The target was a DUF1997 domain-containing protein from Cyanobacteriota.

Target sequence: MVKFEAEQSIKFWVENQSIALHHYLKQPQRLVKALVDANQVEVLAPDQFRLKMRPMRFLMLSIQPVVDLRVWSGELGRVFLKSTGCQIRGCDYIGQRFALHLDGFLESESHGAQTQLQGTAFLQVDVDIPSALALTPRPVIEMAGNSLLKGVLQTMKQRLCWRLISDYQKWCTDMPTAPALSVEPLSN

Starting minibinder sequence: DEEEEITEEQMEFFKEAVDFFAEFVKNGGDEDSEENKKFEDKQTKFFEKNDFSFAFFFFIVFAA

This is the structural model for those sequences.
């Protein structure tokens, strides 16, 4: 069993719009669809989503990664993310030897005309490989894999800075000053 | 239509990653070095152009 992991944190400012950012953040389905292509997202429940990655083929190997997530709103304007499963469709052998764990949170704090968003995400991948099939020295592979996971998290961090802000502004423009129906959580 | 072949550019990226960390391990590299930061930028730009399924490909090679 080889373990690969990465952790990334983010902090950035969002200009408040006609509706406070924390109301926007209480919509898990909208958040997921803003950050991942909507055609890749299957809604399993109000807080549960299935991300179907693009199928890939290399030589005779054909796979489609599928990641199940739970995304929900907590107290104090927090948004939580947790992986609930991962499949490698197209190859059961690999799917049985591959596991993915993703945990994260995002929280907001209002500062007058702006809101600060900050959060942390942790991504781990476990691969159970026969040692006789290792193609590269173990330390090199571990660092390359860890760096790759960091790259995934950094890409999502950039999407938060661009896509979330853009979608928040669009959401406020599309809503004629009416409060969002998702404002039932404990927060004001 | 829906399925995508791994391109030569995508394969070159993974080879570059392995080569980079082979030198990093060999030379006792520094995570805060300018070389490491430049590689991290390149990696982020790669994922802006490519689907996240390519990250799974790297790990799947070791499972096979």

All structures and binding effects described here were predicted by computer rather than measured.

## Design 1: E40D, F56W, F58W, F62I

The binder's Glu40 formed a salt bridge with target Lys150. In its third helix, Phe56 lay against target residues including Met53, Ile88 and Phe98, Phe58 against Ala144, Gly145 and Leu148, and Phe62 against Ile129 and Ile141.

Predicted binding worsened, so the starting binder remained the parent sequence. Asp40 kept the salt bridge, but Trp56 traded target Met53 and Ile88 for Val67 and Cys86, and Trp58 lost Gly145. The bulkier rings may have fitted less well, though no mutation was tested alone.

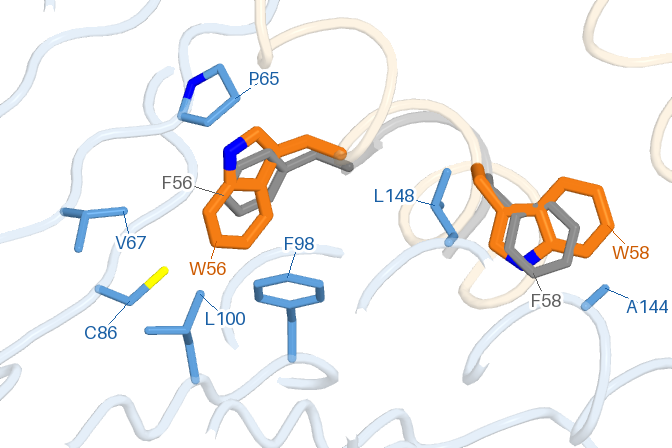
F56W and F58W, with old side chains in gray, new ones in orange and target residues, including Phe98 and Leu148, in blue. The close-ups each come from a single predicted structure, whose polar contacts are dashed; the text follows the consensus of the predictions, so the two can differ.

## Design 2: S53V

Near the start of the third helix, binder Ser53 hydrogen-bonded to the backbone of target Arg54 and touched Met56 and Pro65.

With S53V, the binder was a weaker predicted hit than the parent sequence and could not be placed reliably on the target. Valine is branched and lacks a hydroxyl, so crowding or the missing hydrogen bond could have been responsible.

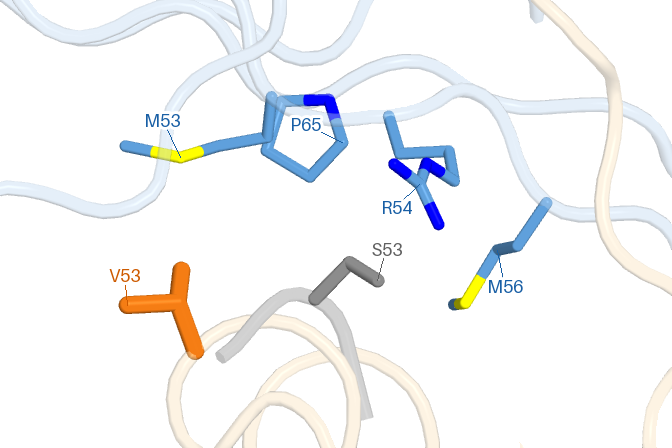
S53V beside target Arg54, Met56 and Pro65.

## Design 3: A22I, E40S, D51Y, F59G

Binder Ala22 touched target Val140, Glu40 paired with Lys150, and Asp51 hydrogen-bonded to target Gln40 and the Arg54 backbone. The third helix's Phe59 nestled among target residues including Phe4, Phe98, Val125 and Leu149.

This variant was predicted to bind far worse, and its position was uncertain. Glycine would leave a hydrophobic pocket empty and tends to destabilize helices, making F59G a plausible but unproven culprit.

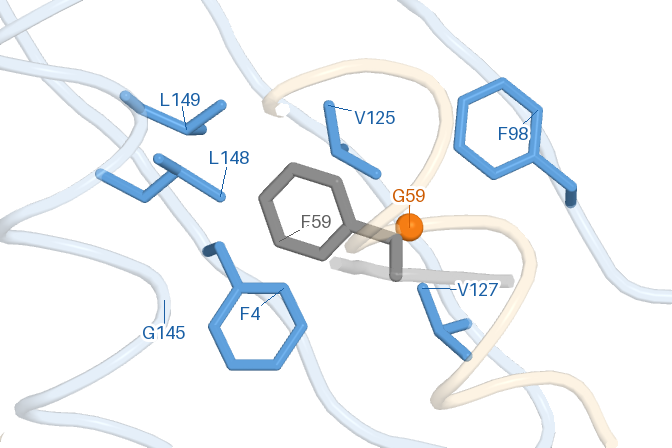
F59G among target Phe4, Phe98, Val125 and Leu149.

## Design 4: F47N

Phe47, in the binder's second helix, covered target Leu148, Gly151, Val152 and Thr155.

The prediction for F47N was worse binding, with no dependable model of the complex. Glycine leaves room on a helix surface for a broad ring, and the small, polar asparagine probably could not fill that space.

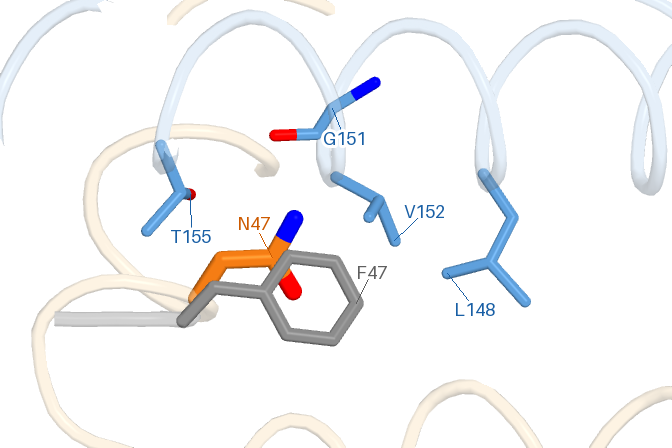
F47N facing target Leu148, Gly151, Val152 and Thr155.

## Design 5: M11E, F13V, F21I, E40P

Along the binder's first helix, Met11 touched target Phe58, Phe13 grazed Leu148, and Phe21 rested on Met143, Ala144 and Ser147. Glu40 reached target Lys150 from the second helix.

Computed binding worsened sharply, and no clear binding arrangement emerged. A charge at a greasy contact, the loss of aromatic rings and a proline within a helix could each have contributed.

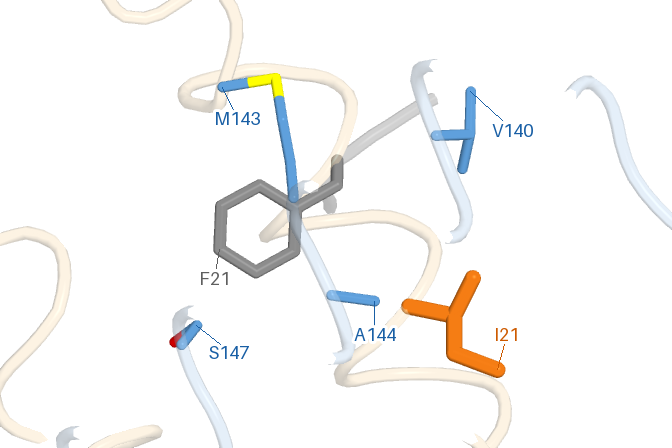
F21I, overlaid on the parent's pose, near target Met143, Ala144 and Ser147.

## Design 6: F52Y

Phe52 began the binder's third helix, against target Val152, Thr155, Met156 and Arg159.

The F52Y binder was a comparable hit in the prediction, and the parent sequence stayed. Tyrosine kept those neighbors and added a hydrogen bond to the Met156 backbone. Meanwhile, binder Asp51 lost its hold on target Arg54, perhaps canceling any gain.

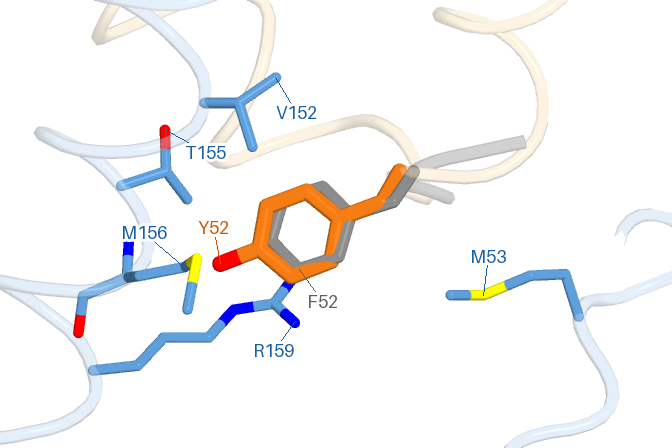
F52Y with target Val152, Thr155, Met156 and Arg159.

## Design 7: F39A

Phe39, in the binder's second helix, only brushed target Ser147.

The F39A variant was predicted to bind worse and had no reliable placement. So faint a contact did not explain the loss, but the ring may have helped hold the binder's own helices together.

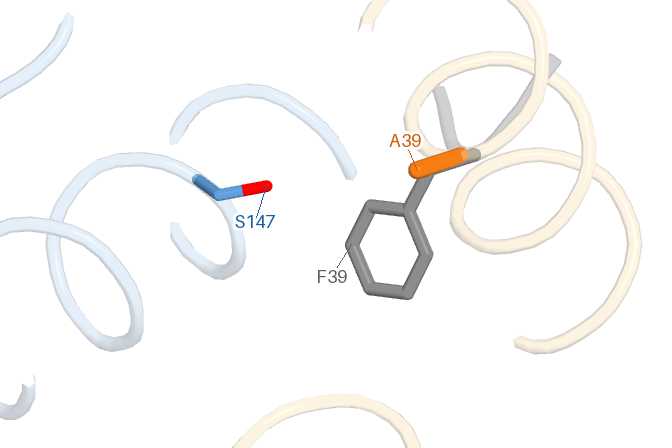
F39A, superimposed on the parent's pose, near target Ser147.

## Design 8: Q43R

From the second helix, binder Gln43 hydrogen-bonded to the side chain of target Ser147 and the backbones of Ser147 and Leu148. It also touched Gly151.

In short, Q43R gave far better predicted binding, and this design became the parent sequence. Arginine kept the Ser147 bonds, gave up the one to Leu148, gained one to target Gln154 and lay along Lys150 and Gly151. Its reach and ability to donate several hydrogen bonds apparently outweighed the nearby positive charge of Lys150.

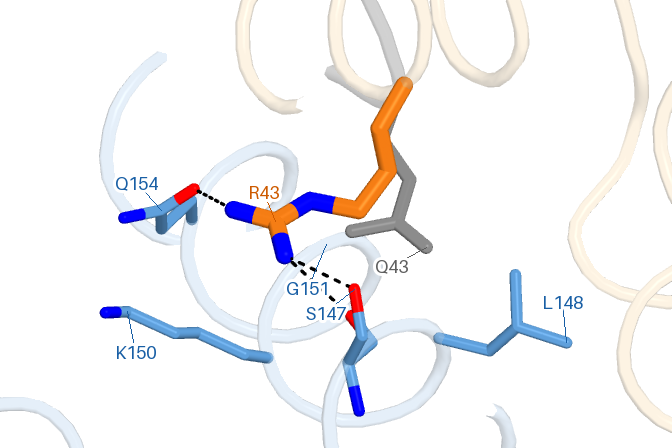
Q43R alongside target Ser147, Lys150 and Gln154.

## Design 9: R43H

The binder's new Arg43 spanned the target helix from Ser147 to Gln154.

With histidine there, predicted binding worsened greatly and the complex became uncertain, so Arg43 stayed. Histidine, like the original glutamine, was probably too short to bridge those two turns of helix.

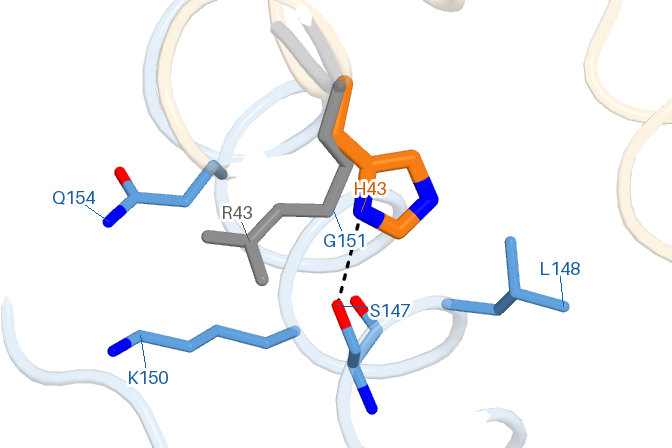
R43H near target Ser147, Lys150 and Gln154.

## Design 10: F52P

In the current parent sequence, binder Phe52 contacted target Val152, Thr155 and Met156.

The binder with F52P was a stronger predicted hit and became the new parent sequence. Pro52 touched target Val152, Thr155 and Arg159, while binder Glu8 and Met11 picked up target Phe58. Proline often suits the first turn of a helix, and its rigidity may have been worth more here than the ring of phenylalanine or tyrosine.

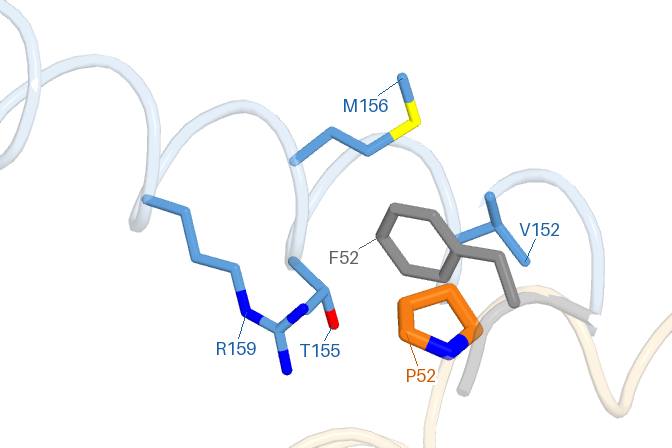
F52P beside target Val152, Thr155, Met156 and Arg159.

## Design 11: A17L

Ala17, in the binder's first helix, just reached target Ala144.

The A17L variant was predicted to bind about as well and was not kept. Leucine settled against target Ala144 and Leu148, but contacts elsewhere came and went, with binder Phe56 losing target Ile88. The added bulk may simply have redistributed the packing.

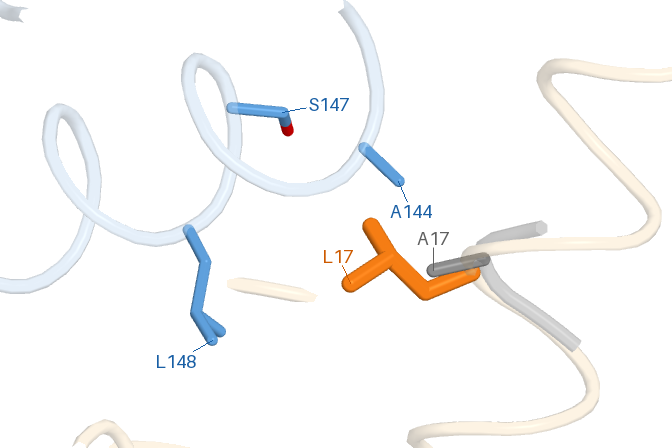
A17L opposite target Ala144, Ser147 and Leu148.

## Design 12: F54K

Phe54, in the binder's third helix, leaned on target Met56.

The computed outlook for F54K was worse binding. Lysine still touched Met56, but it brought a positive charge close to target Arg54, and the binder shifted. Unlike Arg43, it made no hydrogen bonds to the target that might have offset the repulsion.

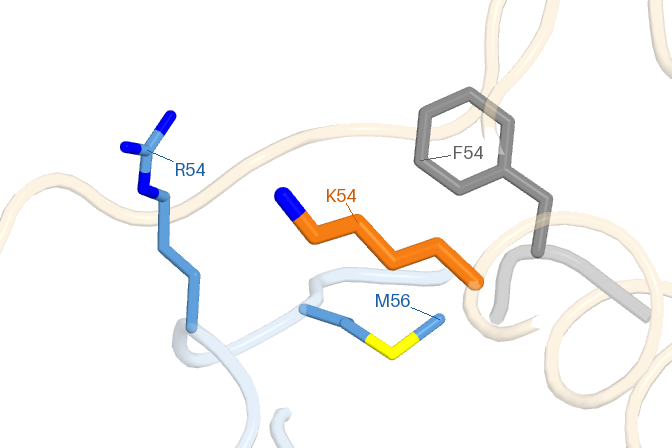
F54K next to target Arg54 and Met56.

## Design 13: E4R, E40K, F58V, F62H

Glu4, in the binder's opening loop, formed a salt bridge with target Arg54 and backbone hydrogen bonds with Pro55 and Arg57. Binder Phe58 covered target Ala144, Gly145 and Leu148, while Glu40 and Phe62 only skimmed Lys150 and Ile141, respectively.

Modelled binding worsened. Arg4 kept the backbone bonds but replaced the salt bridge with a meeting of like charges. Val58 lost the ring's packing, Lys40 found no lasting partner, and His62 grazed target Leu133. Repulsion and lost packing were both plausible causes, but could not be separated.

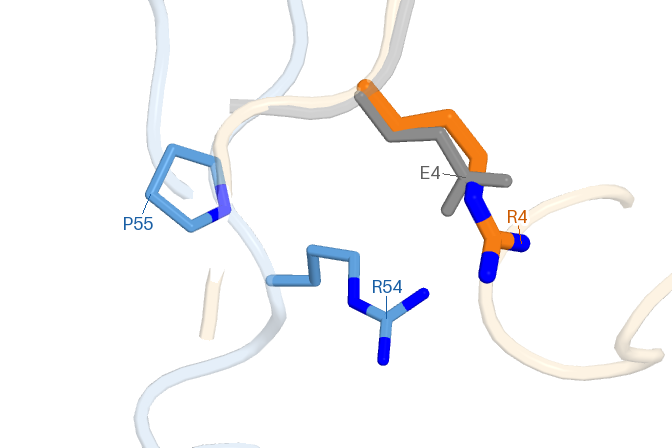
E4R beside target Arg54 and Pro55.

## Design 14: V18L, V25L, A55V, F57Y

In the binder's first helix, Val18 lightly touched target Thr136, Val140, Ile141 and Ala144, and Val25 rested on Val140 and Met143. In the third, Ala55 grazed target Val152, and Phe57 met target Met56, Arg57, Phe58, Leu61 and Ile63.

This binder was a stronger predicted hit, and all four mutations joined the parent sequence. In a shifted pose, Leu18 packed against target Val140, Ile141 and Ala144, Leu25 against Met143, and Val55 against Leu148 and Val152. Tyr57 contacted target Met53, Met56 and Pro65 and hydrogen-bonded to the Arg54 backbone. Fuller hydrophobic packing and that bond may both have helped, though the credit belonged to the set.

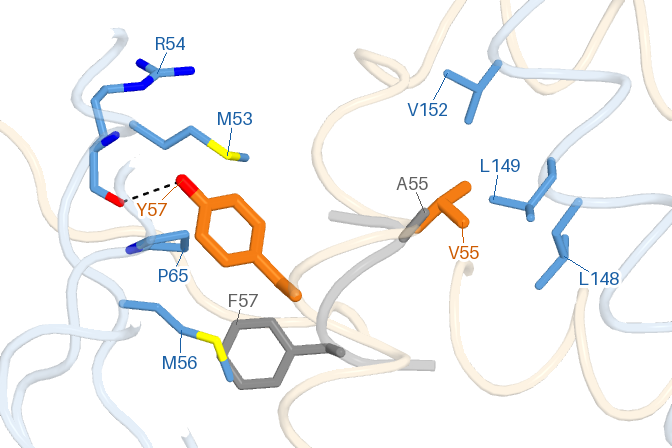
F57Y and A55V with target Met53, Arg54, Met56, Pro65, Leu148 and Val152.

## Design 15: L18M, F21Q, F47Q, V55L

These binder positions all faced one target helix. Leu18 touched Val140, Ile141 and Ala144, Phe21 met Met143, Ala144 and Ser147, Phe47 covered Gly151 and Val152, and Val55 contacted Leu148 and Val152.

The prediction was worse binding, so the parent sequence stayed. The binder shifted, Met18 made only glancing contacts, and Leu55 lost target Val152. Gln21 lost Ser147, and Gln47 gave up Val152 while hydrogen-bonding to the Leu148 backbone. Polar glutamines probably suited this surface poorly, in line with F47N, although the other mutations may have contributed.

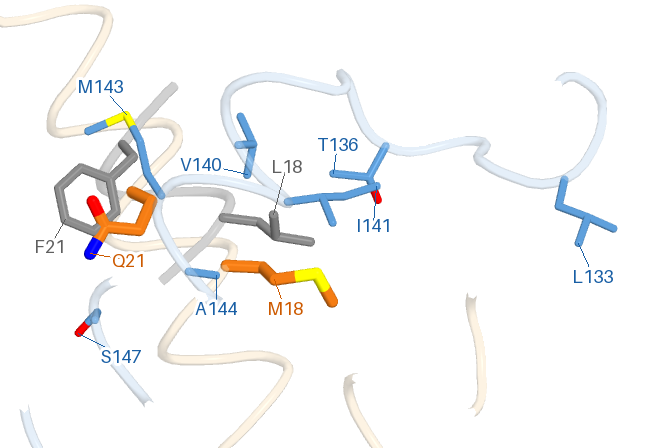
F21Q and L18M along target Val140, Ile141, Met143, Ala144 and Ser147.

## What this target wants from a binder

Design 14 was the best overall, with far better predicted binding than the start. It carried V18L, V25L, Q43R, F52P, A55V and F57Y.

Final sequence: DEEEEITEEQMEFFKEALDFFAEFLKNGGDEDSEENKKFEDKRTKFFEKNDPSFVFYFFIVFAA

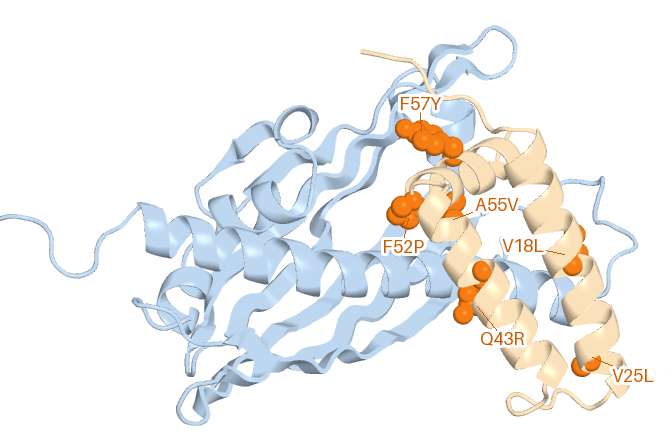
The final complex, with the target in pale blue, the binder in pale orange and the mutated side chains as orange spheres.

The predictions favored a broad hydrophobic interface. The binder's third helix supplied Phe56 against target Met53, Leu100 and Leu123, and Phe59 among Phe4, Phe98 and Val125. Binder Phe21 and Phe47 laid their rings along the target helix from Met143 to Val152. Of these anchors, only Phe47 was tested alone. Leucines at binder positions 18 and 25, valine at 55 and tyrosine at 57 were favored as a group.

The clearest single preference was for a long hydrogen-bond donor, arginine, at binder position 43, bridging target Ser147 and Gln154. The predictions also favored a rigid proline at binder position 52, serine over valine at 53, and phenylalanine over alanine at 39.

They argued against shrinking the aromatic anchors or making them polar, and against placing positive charge near target Arg54. Extra bulk or an added hydrogen bond was not always enough to improve predicted binding.